Researcher: The target is a DUF1488 domain-containing protein from Sphingomonas montanisoli.

Target sequence: MPYRTAIIGNLDLVEIDREGPIPAFVGKIDNRTLIVRFDVAALAKVAGKVGSGESVARALQARAPAIQAAAQTLLKGGFWTETEDGIEILVTALDL

Starting nanobody: QVQLVESGGGLVQAGDSLRLSCAASGLTGYIYKSGWFRQAPGREREFVASINWSGETFYGTDSVKGRFAISRDNAKNTMYLQMNSLKPEDTAVYYCAALAKSKRSSGQTYWGQGTQVTVSS

Structure prediction before any mutation:
Amino acid sequence: MPYRTAIIGNLDLVEIDREGPIPAFVGKIDNRTLIVRFDVAALAKVAGKVGSGESVARALQARAPAIQAAAQTLLKGGFWTETEDGIEILVTALDL
Amino acid sequence: QVQLVESGGGLVQAGDSLRLSCAASGLTGYIYKSGWFRQAPGREREFVASINWSGETFYGTDSVKGRFAISRDNAKNTMYLQMNSLKPEDTAVYYCAALAKSKRSSGQTYWGQGTQVTVSS
């Protein structure tokens, strides 16, 4: 099972443009790109907590240490998928 | 929709055995793997064990390997964690998880609500 001992490097907040800007974190493990995405419930949970003038992206950035820890745990367990852009981990509302 | 329901947790003494169950329903996509994670108070969630689609098993730490055994009953859509020689350090909430294909992504992790395991000395 690859990447069980790999350490996730710094995660940078980006917006993935599929059907409009969607926040995600991008980082590296070994020679591979890691993409940390969020399900709809996770984004809705964060959106319900933002105040006037605050973006969901900024609220996700404030949670970056917890998101990195969740991603690291999923990576160690092998709970990731291969994509054309790299390795993908989906963080859910439970992790936030 | 997708539901994972853990059962079998409880209070036991050091040295006892316990079997956790995780019943899955509503999974309509391909299931890549299922597994168990645990979280003790004040600690980060940690990987315990997993079983992939072909039945290959993986364990998180050496202290778990050899004491815990993950298995699956496909007919019942249920995964099990047999925990033997339990120690106080195994005290945690145990969560089952499944990595499955969804309409919106190549893989999504689904979580159960958790079941408490408490091991007293």

Modeller: All structures and outcomes here are computed predictions about the interface, not measurements.

Researcher: Numbering sequentially along each chain, what does valine in place of the binder's Lys101 do?

Modeller: Predicted affinity falls sharply. This CDR3 lysine has no steady target contact, and the candidate cannot be placed confidently, so contacts don't explain the loss.

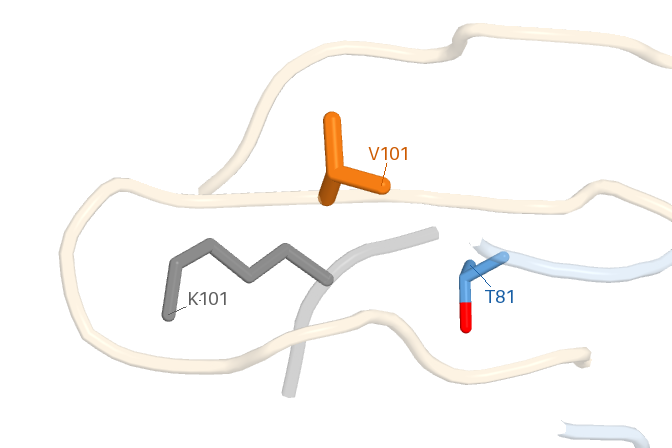
Valine (orange) in place of Lys101 (gray), with target Thr81 (blue). Only one of the repeated predictions is pictured each time, with dashes for its possible hydrogen bonds; the text follows the consensus of the predictions, so the two can differ.

Researcher: What about serine in place of Glu56, with arginine in place of Thr109?

Modeller: The pair is expected to hurt. In the parent, CDR2's Glu56 has no lasting partner, while CDR3's Thr109 rests against target Phe79. The new binding geometry is uncertain, and neither change can be blamed alone.

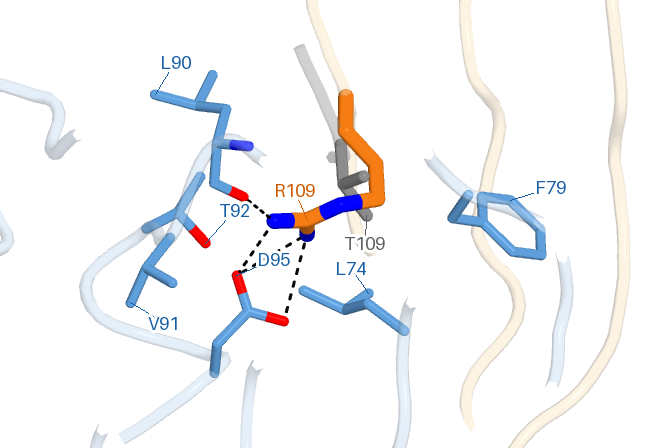
Arginine in place of Thr109, with target Phe79, Leu90, Thr92 and Asp95.

Researcher: And glutamate in place of Ser50, in CDR2?

Modeller: It is far less likely to bind, by the model. Ser50 grazes target Gly77 and Phe79. No reliable arrangement emerges for glutamate, but a larger, charged group may fit poorly beside those uncharged residues.

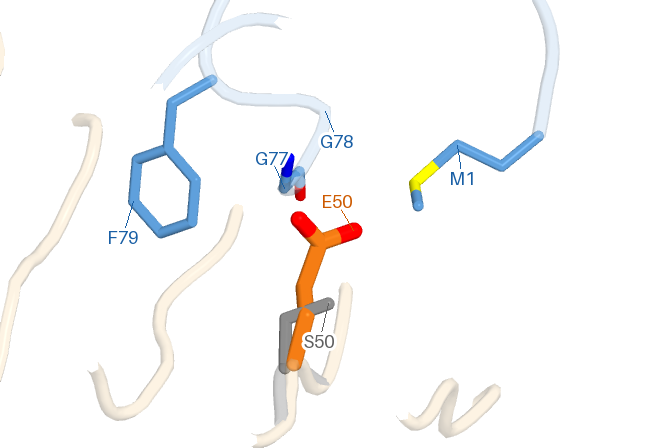
Glutamate in place of Ser50, overlaid on the parent's pose, with target Gly77 and Phe79.

Researcher: Leucine in place of Gly107?

Modeller: Predicted affinity decreases. This CDR3 glycine only brushes target Thr81 and Leu90. Leucine might crowd or stiffen the loop, though its placement is unresolved.

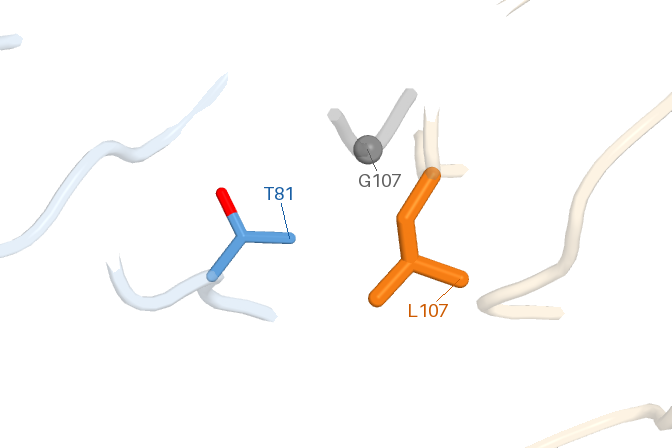
Leucine in place of Gly107, with target Thr81.

Researcher: How does isoleucine in place of Phe58 fare?

Modeller: It comes out behind in the prediction. The CDR2 ring lies against target Met1, while isoleucine's contacts are uncertain. Simply staying hydrophobic seems insufficient here.

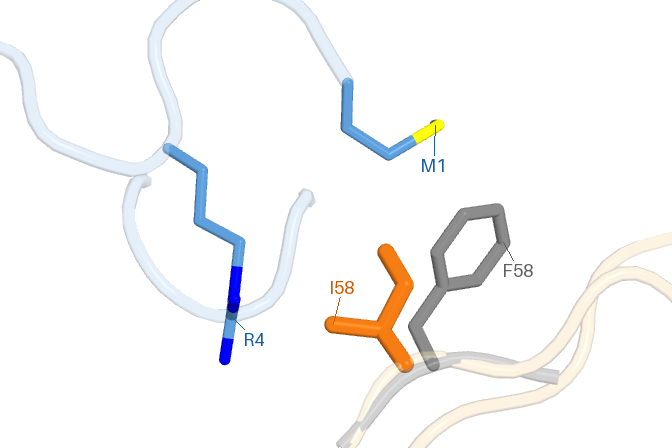
Isoleucine in place of Phe58, with target Met1 and Arg4.

Researcher: Glutamate in place of Phe58, together with glycine in place of Arg104?

Modeller: Predicted affinity falls steeply. The candidate gives up the ring touching target Met1 and a CDR3 arginine without a steady partner. With no dependable complex and both changes made together, the cause stays open.

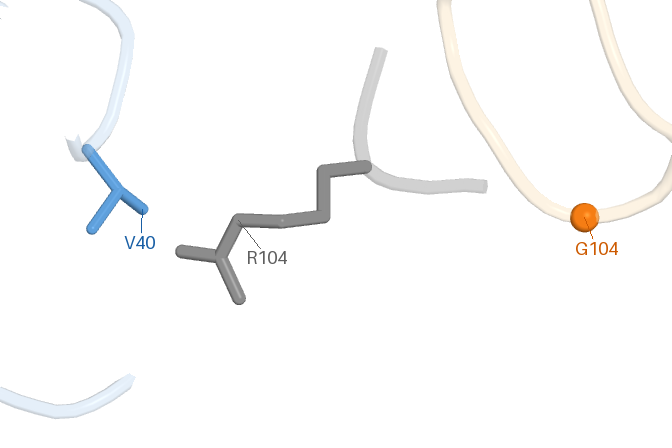
Glycine in place of Arg104, overlaid on the parent's pose, with target Val40.

Researcher: Serine in place of Tyr32, plus arginine in place of Leu99?

Modeller: Together they are expected to hurt badly. CDR1's Tyr32 touches target Thr81, and CDR3's Leu99 covers target Phe79, Trp80 and Thr81. Lost packing or a charge on that aromatic patch could be responsible, but the candidate has no trustworthy pose.

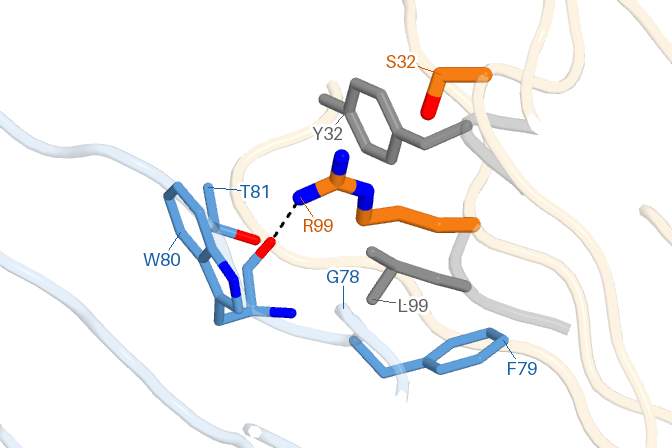
Serine and arginine in place of Tyr32 and Leu99, respectively, with target Phe79, Trp80 and Thr81.

Researcher: And just threonine in place of Leu99?

Modeller: That comes out far behind in the prediction. Its geometry is unsettled, but shorter, more polar threonine probably cannot cover target Phe79, Trp80 and Thr81 as leucine does. The starting design remains the parent.

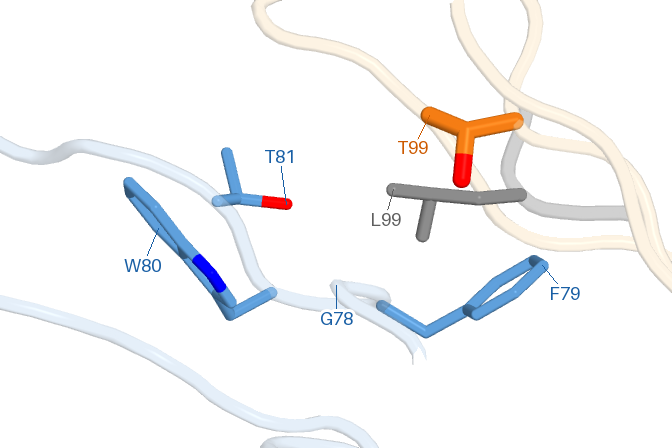
Threonine in place of Leu99, with target Phe79, Trp80 and Thr81.

Researcher: What about valine in place of Lys33, in CDR1?

Modeller: Predicted affinity rises, and this becomes the parent. Lysine lies against target Gly78 and Phe79, hydrogen bonding to the glycine's backbone. Valine keeps only the Phe79 contact, and a compact, uncharged side chain may suit that ring better.

Elsewhere, binder Ser50 gains a hydrogen bond to target Gly77's backbone, binder Gly60's backbone bonds to target Lys76, and binder Phe58 meets target Arg4. Binder Gln108 loses touch with target Leu90.

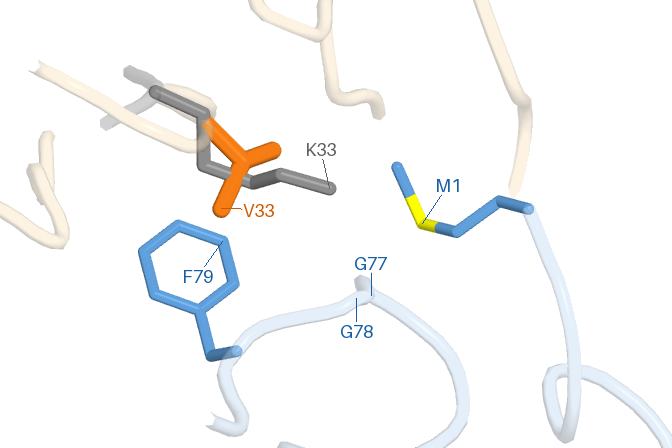
Valine in place of Lys33, with target Gly78 and Phe79.

Researcher: Serine in place of Leu99?

Modeller: By the model, it is less likely to bind than the parent. Leucine spans target Phe79, Trp80 and Thr81, whereas serine hardly reaches Phe79, again suggesting that nonpolar bulk matters. Binder Tyr32 picks up packing and a hydrogen bond with target Trp80, but binder Arg45 loses both with target Leu94.

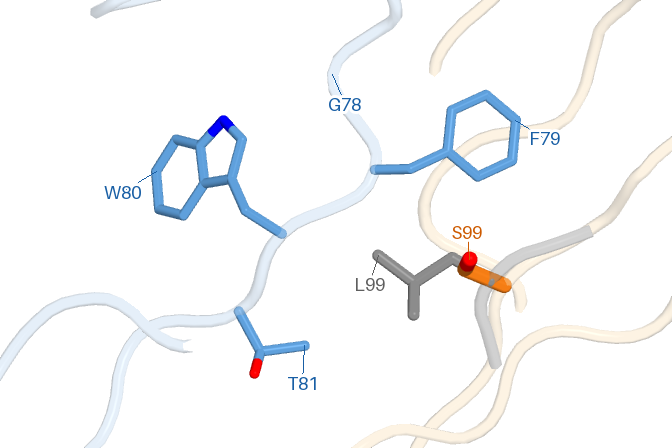
Serine in place of Leu99, with target Phe79, Trp80 and Thr81.

Researcher: Arginine in place of both Ser102 and Thr109, in CDR3?

Modeller: Predicted affinity increases, and both changes carry forward. Position 102 has no steady contact before or after. Arg109 keeps threonine's contact with target Phe79, adds Leu90 and Thr92, hydrogen bonds to Leu90's backbone and forms a salt bridge with target Asp95.

Binder Ser50 and Glu56 gain contacts with target Phe79 and Met1, respectively. Losses include binder Arg45's own bridge to Asp95 and binder Phe37's contact with target Thr73. Arg109's reach and charge plausibly help, but it is never isolated, and it fared worse alongside Ser56 on the earlier parent.

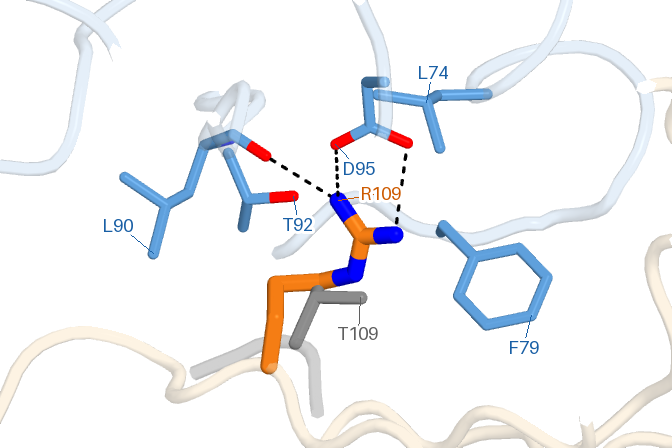
Arginine in place of Thr109, with target Phe79, Leu90, Thr92 and Asp95.

Researcher: How about aspartate in place of Asn52, in CDR2?

Modeller: There is a large fall in predicted affinity. Both side chains touch target Met1, but binder Glu56 stops packing there, and binder Ser50 stops packing against target Phe79. An extra negative charge near Glu56 may unsettle the loop.

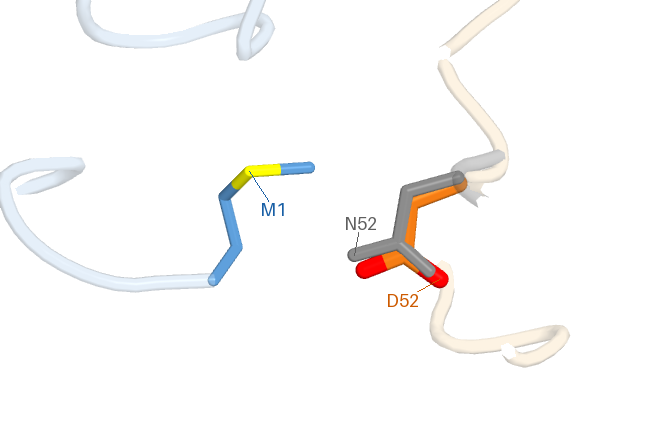
Aspartate in place of Asn52, with target Met1.

Researcher: Phenylalanine in place of Asn52, with methionine in place of Arg109?

Modeller: This candidate is much less likely to bind, by the model, and finds no convincing placement. Methionine cannot reproduce arginine's salt bridge with target Asp95, and phenylalanine may be too bulky where asparagine meets target Met1. Either or both could matter.

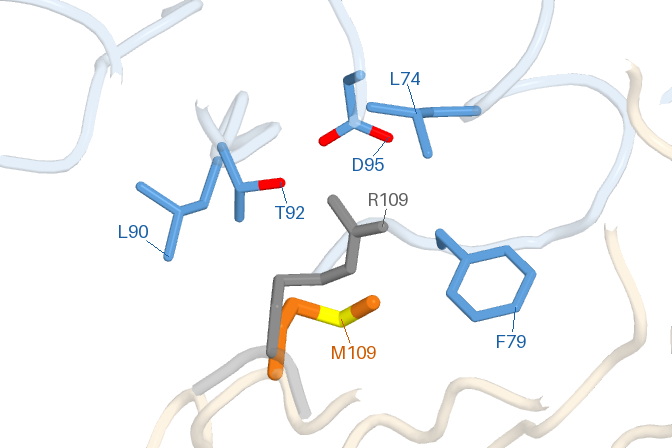
Methionine in place of Arg109, overlaid on the parent's pose, with target Leu90, Thr92 and Asp95.

Researcher: And glutamate in place of Phe58, by itself?

Modeller: It comes out ahead in the prediction and becomes the parent. Glutamate retains the ring's contacts with target Met1 and Arg4 and forms salt bridges with target Arg4 and Lys76. Binder Tyr59's backbone also gains a hydrogen bond to that lysine.

Complementary charge, which isoleucine lacks, is the likely benefit. The earlier loss with this glutamate may reflect the accompanying Gly104 or the different parent.

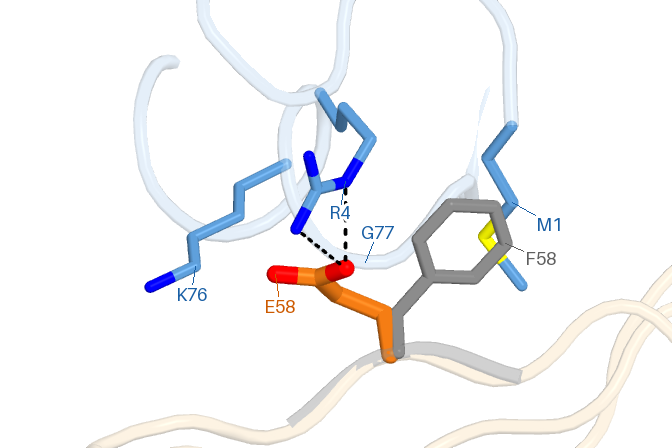
Glutamate in place of Phe58, with target Met1, Arg4 and Lys76.

Researcher: Threonine in place of Val33?

Modeller: Predicted affinity is about level, so valine stays. Both sit against target Gly78 and Phe79, and threonine adds a hydrogen bond to Gly78's backbone. That bond may only repay the cost of taking its hydroxyl out of water.

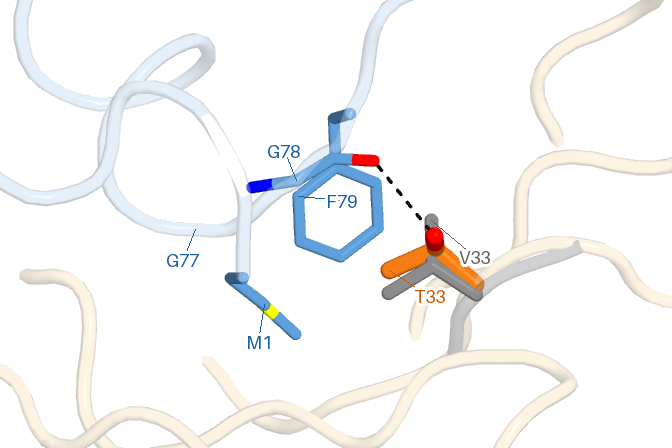
Threonine in place of Val33, with target Gly78 and Phe79.

Researcher: Phenylalanine in place of Gly35, in CDR1?

Modeller: Predicted affinity decreases greatly. Glycine sits just within reach of target Phe79. There is probably no room for another ring, though the candidate's structure is too uncertain to confirm a clash.

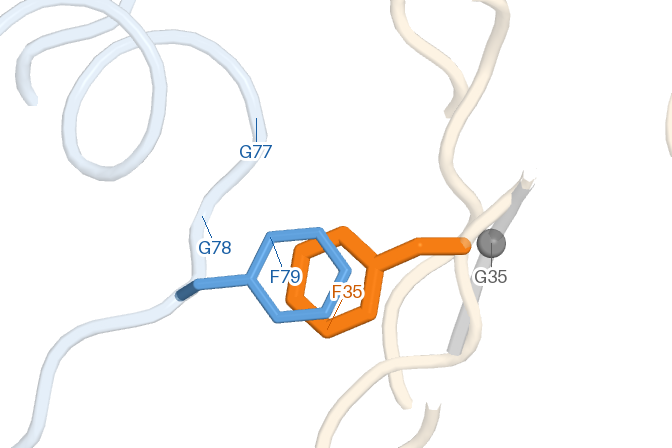
Phenylalanine in place of Gly35, overlaid on the parent's pose, with target Gly77, Gly78 and Phe79.

Researcher: Which design is best overall?

Modeller: The one carrying Val33, Glu58, Arg102 and Arg109. It comes out far ahead of the start in the prediction, with a confidently modelled interface.

Its sequence: QVQLVESGGGLVQAGDSLRLSCAASGLTGYIYVSGWFRQAPGREREFVASINWSGETEYGTDSVKGRFAISRDNAKNTMYLQMNSLKPEDTAVYYCAALAKRKRSSGQRYWGQGTQVTVSS

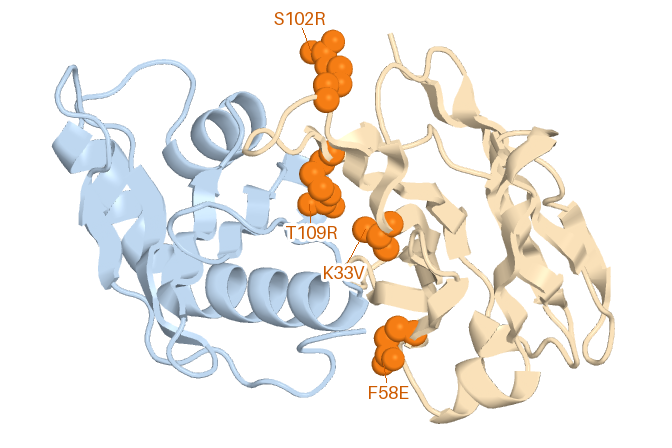
The final complex, with the target pale blue, the binder pale orange and changed side chains as orange spheres.

Researcher: So what does this target want from a binder?

Modeller: The predictions favor nonpolar cover for target Phe79, supplied by binder Leu99, Phe37 and a compact valine or threonine at 33. Around it they favor matched charges: binder Glu58 for target Arg4 and Lys76 and, less certainly, binder Arg109 for target Asp95. The framework extends the interface, with binder Phe47 against target Thr73 and Gly77, and binder Arg45 and Trp111 against target Leu94.

In the binder, they favor keeping Gly35 and Ser50 small and Asn52 neutral. They argue against short polar residues at 99, isoleucine at 58, leucine at 107 and valine at 101.